Client: The target is a Streptomyces isochorismatase, possibly one domain of it: MAMTLAQLRNDVADVLGEDPADIPDDENLVDYGLDSVRLMSLAGRWNRDHGIEVAVTDLSEEPALEKWAVLLGVTG

The starting antibody Fv, numbered sequentially along each chain, is: VH: QVQLQQPGAELVMPGASVKLSCKASGYTFTSHFIHWVKQRPGEGLEWIGEIFARNGRTNDNQKFKGKATLTVDKSSSTAYMQLSSLTSEDSAVYYCARMGRLYTKEPPDDYWGQGTSVTVSS VL: DIQMTQSPSSLSASLGGKVTITCKASQDIDNFLAWYQHKPGKGPRLLIHYASILQPGIPSRFSGSGSGRDYSFSISNLEPVDIATYYCLQGSLLSTFGAGTKLELK

Predicted starting complex, target first:
Amino acid sequence: MAMTLAQLRNDVADVLGEDPADIPDDENLVDYGLDSVRLMSLAGRWNRDHGIEVAVTDLSEEPALEKWAVLLGVTG
Amino acid sequence: QVQLQQPGAELVMPGASVKLSCKASGYTFTSHFIHWVKQRPGEGLEWIGEIFARNGRTNDNQKFKGKATLTVDKSSSTAYMQLSSLTSEDSAVYYCARMGRLYTKEPPDDYWGQGTSVTVSS
Amino acid sequence: DIQMTQSPSSLSASLGGKVTITCKASQDIDNFLAWYQHKPGKGPRLLIHYASILQPGIPSRFSGSGSGRDYSFSISNLEPVDIATYYCLQGSLLSTFGAGTKLELK
């Protein structure tokens, strides 16, 4: 099951406790409260819901929605 | 330049509460966690918890559940830790810190307050 | 909760010598580990981040290594200014300090 950009944004906003509209595509998610707990939660959710295998360390290298879209193979 | 300003000392009565302040300056307060760390005399450092200044979300050490409560005031760029039901075991230096991310390879900027010495009178 | 077992609790070493401190985590922490120096009357100072990355301005005689659960920290060419207590800190799940290692000169 391919994940959409809207699903990616909503998942990230949910774990951060932010409005999806308030998270810029190109800014560092650490500035919006990303931490190791939230990274592990997202990686687990994406494995369960989309069959995606991603390491927390890969997510943490460039923690931005646009970078994650590429990394996770998100399709429109 | 980043600064975290803490009062030098607090003298408090057993059974009371105290609210420790950590005034931040020189950076965007709402984009960072503030961490709190305890050190009793002659003992090691203990992590108490962290709070994200934008929305007040906390991650807490369960050992301090019911003892420490973390809050922020965004308008004054100040983080607070309230210690309740004080006993002599709470006499310690308490640091606030803006710690860098330990889960990334990017070198962090790590900043610490000078610490507040809390003495619970006998 | 992730526990950190730091060894040894104290060290006595000579000027110019080398010391090594270890931290073992109760589970894999994926190099999310820092090393701190703490001197009386001052706030802790971050030396090493992400297990092995030296902070700007920290002398290269400080080093860190390890992976998984097992991490090491070394100081070579010891100087009097290195007298301090040293701590590891994990940041994989919440945060946990090791118990500390007090370094003294012989």

Consultant: All structures and effects here come from computation, not experiment.

Client: By your best estimate, does light Leu94Asp strengthen, weaken or preserve binding?

Consultant: Weakens, by this estimate. In CDR-L3, Leu94 grazes target Ser36 and Val37; aspartate grazes only Val37. Heavy Glu50 gains a salt bridge to target Arg38, but heavy Arg57 loses its bridge to target Asp35, and heavy Asn59 its hydrogen bonds to Asp35 and Arg38. The added charge may unsettle that network. The starting design remains our template, the best so far.

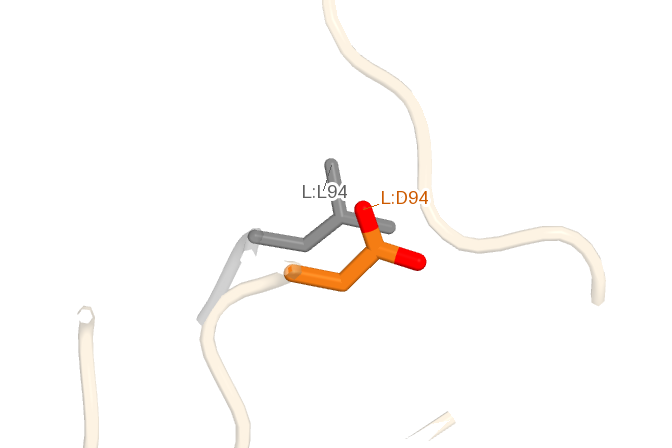
Light Leu94Asp, with the old binder overlaid on the new pose and no target residue near enough to draw; close-ups show old side chains gray, new ones orange and target residues blue. These views use one predicted model apiece and draw its polar contacts as dashes; the discussion ignores those that don't recur across predictions.

Client: How does heavy Arg57Ile look for binding?

Consultant: Poor; predicted binding deteriorates. This CDR-H2 arginine pairs with target Asp35, hydrogen-bonds to the Gly33 backbone and lies against Arg38 despite their like charges. Isoleucine cannot form those polar bonds and only brushes target Leu16, Gly17 and Arg38.

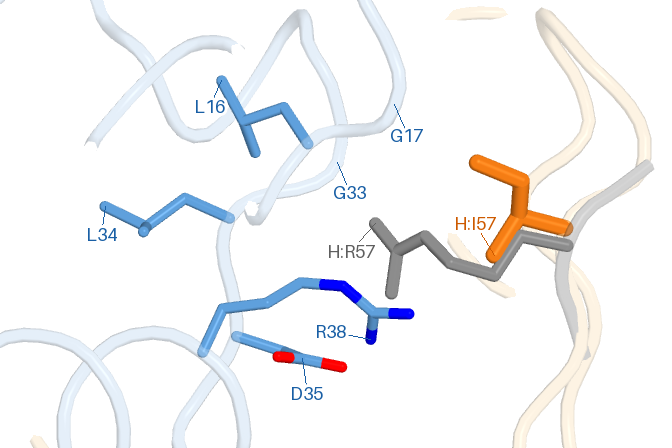
Heavy Arg57Ile with target Leu16, Gly33, Asp35 and Arg38.

Client: True or false: light Asp30Leu makes it a weaker binder.

Consultant: False, it is predicted to become stronger. Asp30 in CDR-L1 scarcely reaches target Thr57, whereas leucine rests against Val56, probably a better match for that nonpolar side chain. Light Phe32 also gains contact with target Ser36, though heavy Tyr103 loses packing with Ser60. This candidate becomes the template.

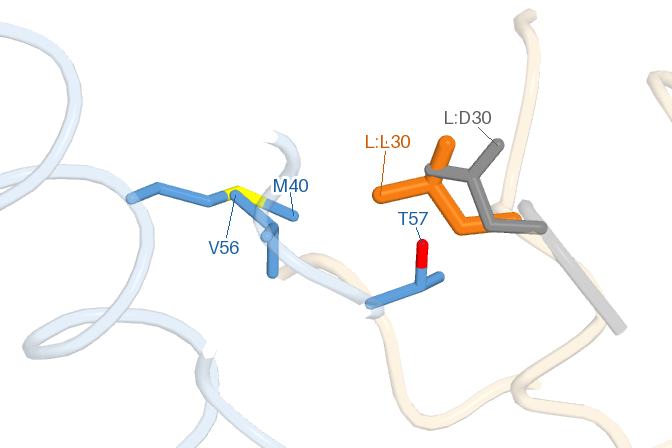
Light Asp30Leu with target Met40, Val56 and Thr57.

Client: Were the binder to carry heavy Asn55Asp, how would it fare?

Consultant: Likely worse than the template. Asn55 in CDR-H2 skims target Leu16 and Glu18; aspartate skims only Leu16, perhaps repelled by Glu18. Hydrogen bonds also vanish from heavy Arg57 to the target's Leu16 backbone and from heavy Asn59 to target Arg38.

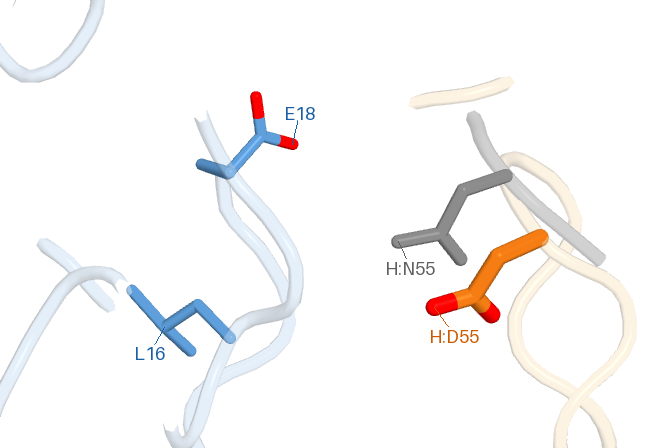
Heavy Asn55Asp with target Leu16 and Glu18.

Client: What is your estimate for heavy Tyr103Arg + light Ser92Asp?

Consultant: Predicted binding weakens greatly, and no reliable pose emerges. In the template, Tyr103 of CDR-H3 nestles among target Val30, Asp35, Ser36 and Leu39 and hydrogen-bonds with Leu34 and Ser60, while light Ser92's backbone bonds to target Ser36. Charge may suit these sites badly, but neither substitution can be blamed individually.

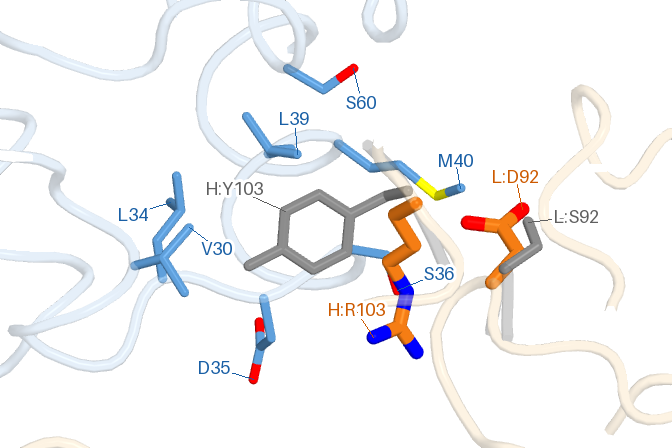
Heavy Tyr103Arg + light Ser92Asp overlaid on the earlier pose, with target Val30, Leu34, Ser36 and Leu39.

Client: How does heavy Phe52Asn look?

Consultant: Very poor; predicted binding deteriorates sharply. The CDR-H2 ring covers target Asp31, Tyr32 and Gly33. With small, polar asparagine the complex cannot be placed with confidence, suggesting that this broad contact is an anchor.

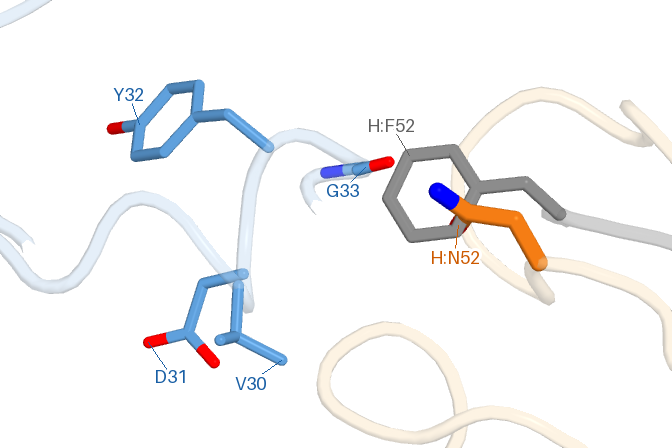
Heavy Phe52Asn with target Asp31, Tyr32 and Gly33.

Client: True or false: heavy Phe52Met weakens binding.

Consultant: True, as modelled, though less severely than asparagine. Methionine keeps the contact with target Gly33 but loses Asp31 and Tyr32. Hydrophobicity alone seems insufficient; the flat ring probably matters.

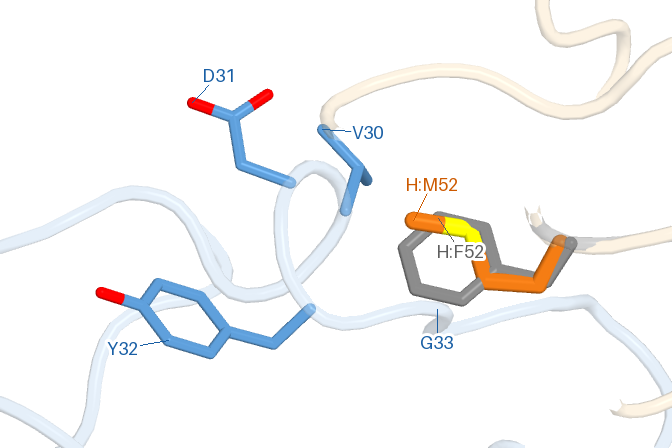
Heavy Phe52Met with target Asp31, Tyr32 and Gly33.

Client: How would heavy Arg57Gly fare against the template?

Consultant: Likely worse. Glycine makes no lasting contact, giving up the bridge to target Asp35 and the bonds to the Leu16 and Gly33 backbones. Heavy Asn59 also loses its bond to target Arg38. Together with isoleucine, this suggests the position needs arginine's reach and polar tip.

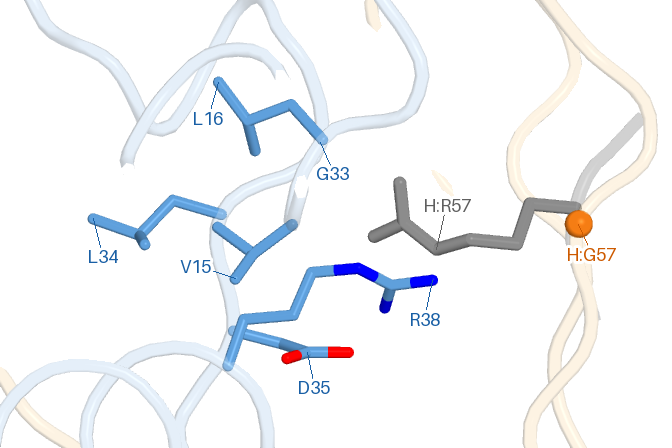
Heavy Arg57Gly with target Leu16, Gly33, Asp35 and Arg38.

Client: Would you estimate that heavy Ser31Arg strengthens, weakens or preserves binding?

Consultant: Strengthens, by this estimate. Serine in CDR-H1 already touches target Asp31; arginine keeps that contact and adds a salt bridge, plausibly suiting this acidic patch. Heavy Arg54 also settles against target Glu18. The template now includes this substitution.

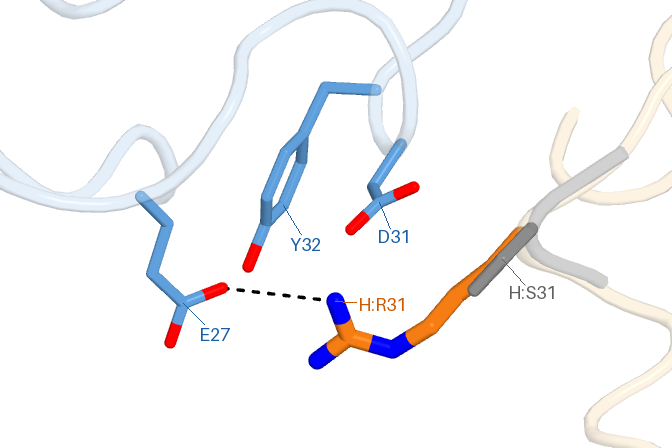
Heavy Ser31Arg with target Glu27, Asp31 and Tyr32.

Client: How does heavy Arg31Thr look?

Consultant: Unremarkable, with predicted binding about unchanged. Threonine still sits against target Asp31 without a salt bridge, so the charge pair cannot be the whole explanation for arginine's gain. Perhaps both fill the space better than serine. The template keeps arginine.

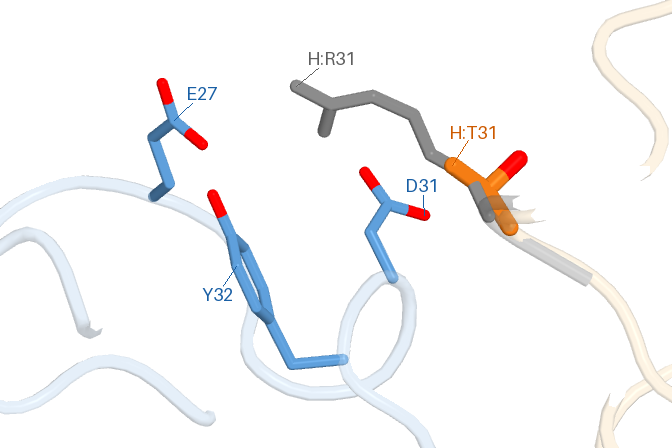
Heavy Arg31Thr with target Glu27, Asp31 and Tyr32.

Client: True or false: light Leu30Ser makes it a weaker binder.

Consultant: True, by prediction. Serine gives up leucine's contact with target Val56 and just grazes Thr57. A salt bridge appears between heavy Lys105 and target Glu61, but apparently does not compensate.

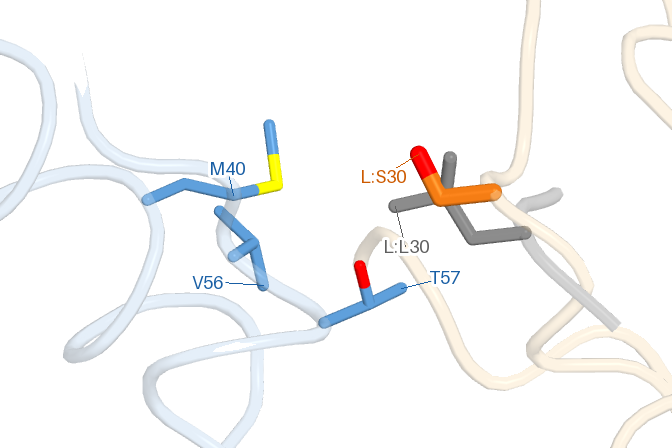
Light Leu30Ser with target Met40, Val56 and Thr57.

Client: Were it to carry heavy Tyr103Phe + Thr104Leu, how would it fare?

Consultant: Likely better than the template. Phenylalanine loses tyrosine's hydrogen bonds but fits against target Leu34 and Ser60 as well as Val30, Asp35, Ser36 and Leu39. Thr104 hardly reaches target Ser60, whereas leucine leans on Val30. The bridge from heavy Lys105 to target Glu61 forms here too. Fuller nonpolar packing may explain the gain, though the credit cannot be divided. Both substitutions enter the template.

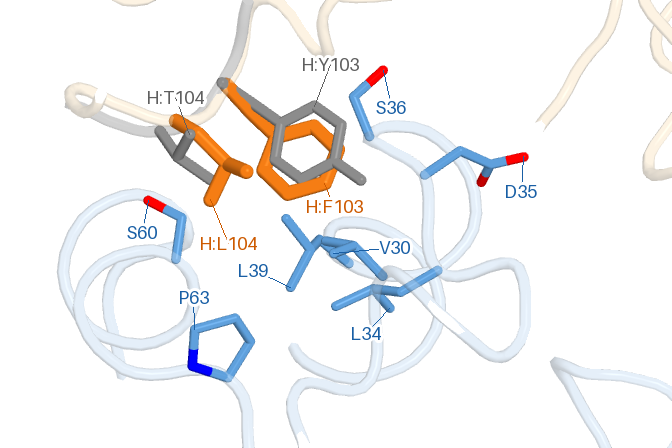
Heavy Tyr103Phe + Thr104Leu with target Val30, Leu34, Leu39 and Ser60.

Client: What is your estimate for heavy Arg31Asp + light Ser92Gly?

Consultant: Binding weakens greatly, by this estimate. The salt bridge to target Asp31 gives way to neighboring negative charges. Heavy Arg54 loses its hold on target Glu18, although it gains a bond to that chain's Asp31 backbone. Light Gly92 retains the backbone bond to target Ser36, so repulsion is the likelier cause, but neither substitution is tested alone.

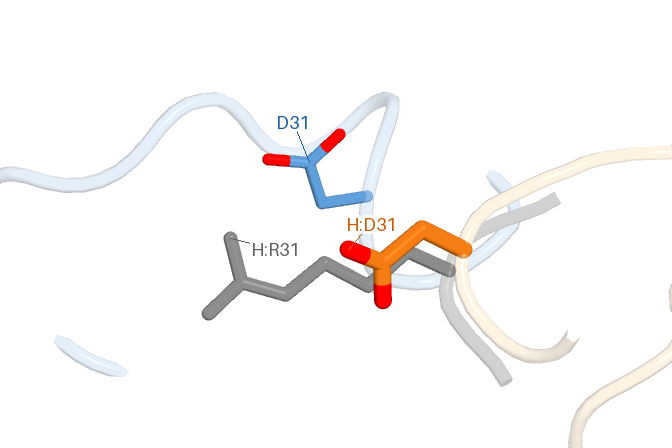
Heavy Arg31Asp with target Asp31.

Client: How does heavy Arg31Ser + Arg101Phe look?

Consultant: Poor; modelled binding deteriorates. Serine touches target Asp31 without the salt bridge. In CDR-H3, phenylalanine keeps Arg101's contact with target Val30 but loses the hydrogen bond to its backbone. Since restoring serine undoes an earlier gain, phenylalanine's own effect is uncertain.

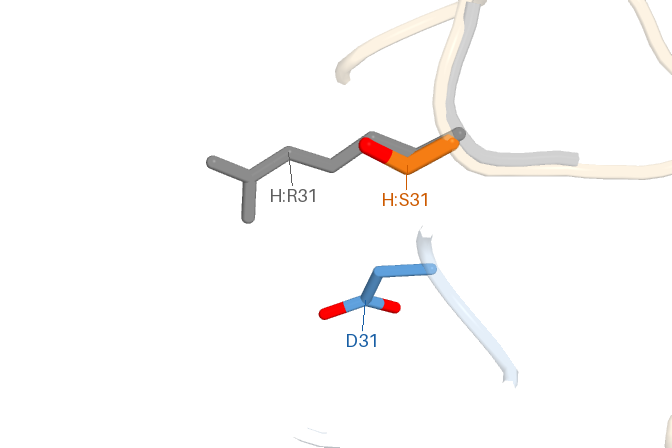
Heavy Arg31Ser with target Asp31.

Client: True or false: light Gly91Lys weakens binding.

Consultant: True, it is predicted to weaken. This CDR-L3 position keeps its backbone bond to target Ser36. Light Phe32 loses contact with target Thr57, while heavy Arg101 gains a salt bridge to target Asp31. Lysine may crowd its neighbors, but the contacts give no clear explanation.

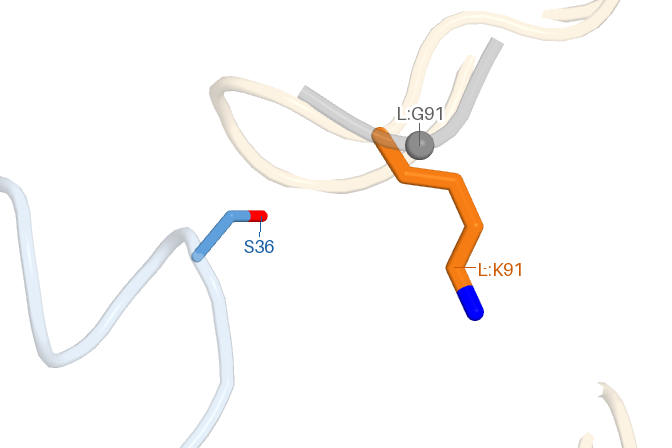
Light Gly91Lys with target Ser36.

Client: How would light Leu30Ala fare?

Consultant: Likely worse than the template. Alanine loses target Val56 and only brushes Thr57, much like serine and aspartate. A nonpolar side chain here apparently also needs length.

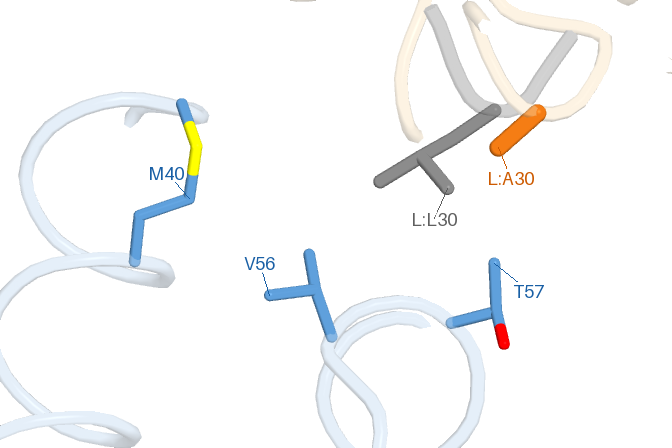
Light Leu30Ala with target Met40, Val56 and Thr57.

Client: By your estimate, does heavy Arg54Ile strengthen, weaken or preserve binding?

Consultant: Weakens, by this estimate. Arg54 in CDR-H2 lies along target Tyr32 and Glu18 and pairs with the glutamate's charge. Isoleucine, shorter and uncharged, holds no stable contact. Heavy Asn55 also loses its bond to the target's Leu16 backbone, and a new contact between heavy Leu104 and target Pro63 seems insufficient to compensate.

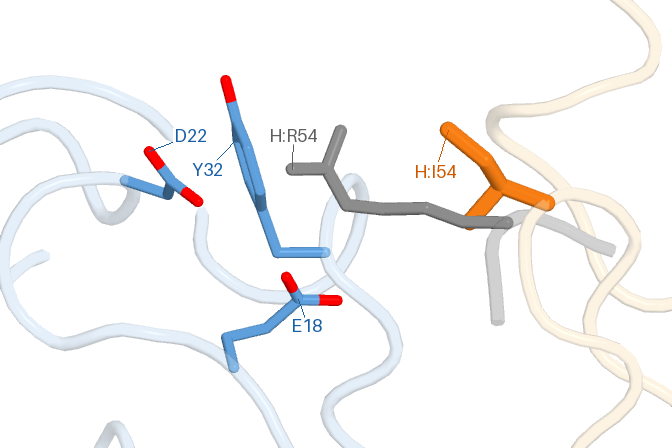
Heavy Arg54Ile with target Glu18, Asp22 and Tyr32.

Client: Which design is best overall?

Consultant: The one carrying light Asp30Leu and heavy Ser31Arg + Tyr103Phe + Thr104Leu. It is predicted to bind far better than the starting design, with a confidently modelled interface.

Its sequence is: VH: QVQLQQPGAELVMPGASVKLSCKASGYTFTRHFIHWVKQRPGEGLEWIGEIFARNGRTNDNQKFKGKATLTVDKSSSTAYMQLSSLTSEDSAVYYCARMGRLFLKEPPDDYWGQGTSVTVSS VL: DIQMTQSPSSLSASLGGKVTITCKASQDILNFLAWYQHKPGKGPRLLIHYASILQPGIPSRFSGSGSGRDYSFSISNLEPVDIATYYCLQGSLLSTFGAGTKLELK

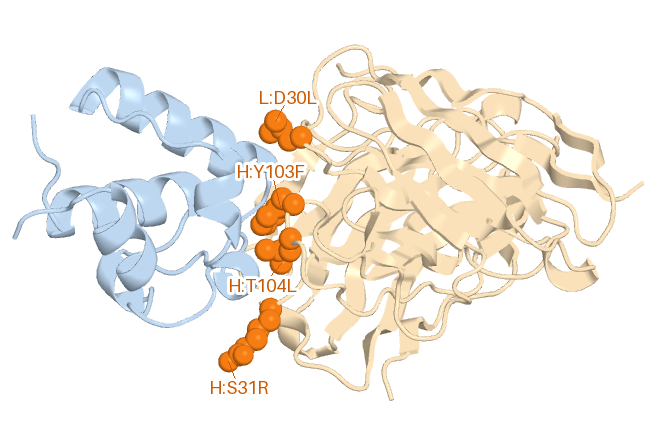
The final complex, with the target pale blue, the binder pale orange and the substituted side chains as orange spheres.

Client: What does this target want from a binder?

Consultant: The predictions favor ring and hydrophobic packing alongside charges that complement its acidic residues. Heavy Phe52 covers target Asp31 through Gly33, and heavy Phe103 with Leu104 occupies the patch around target Val30, Leu34 and Leu39. Light position 30 does best with leucine, long enough to reach target Val56.

Arginines at heavy 54 and 57 are favored for target Glu18 and Asp35, supported by hydrogen bonds from heavy Asn55 and Asn59. Heavy 31 accepts arginine or threonine against target Asp31. Light 91 and 92 hold target Ser36 through their backbones, with glycine preferred to lysine at 91.

The predictions argue against losing the heavy Phe52 ring, replacing the CDR-H2 arginines with short nonpolar residues, or shrinking light Leu30. They also disfavor aspartate at heavy 55 and light 94 and, on evidence from paired substitutions only, aspartate at heavy 31 and new charges at heavy 103 and light 92.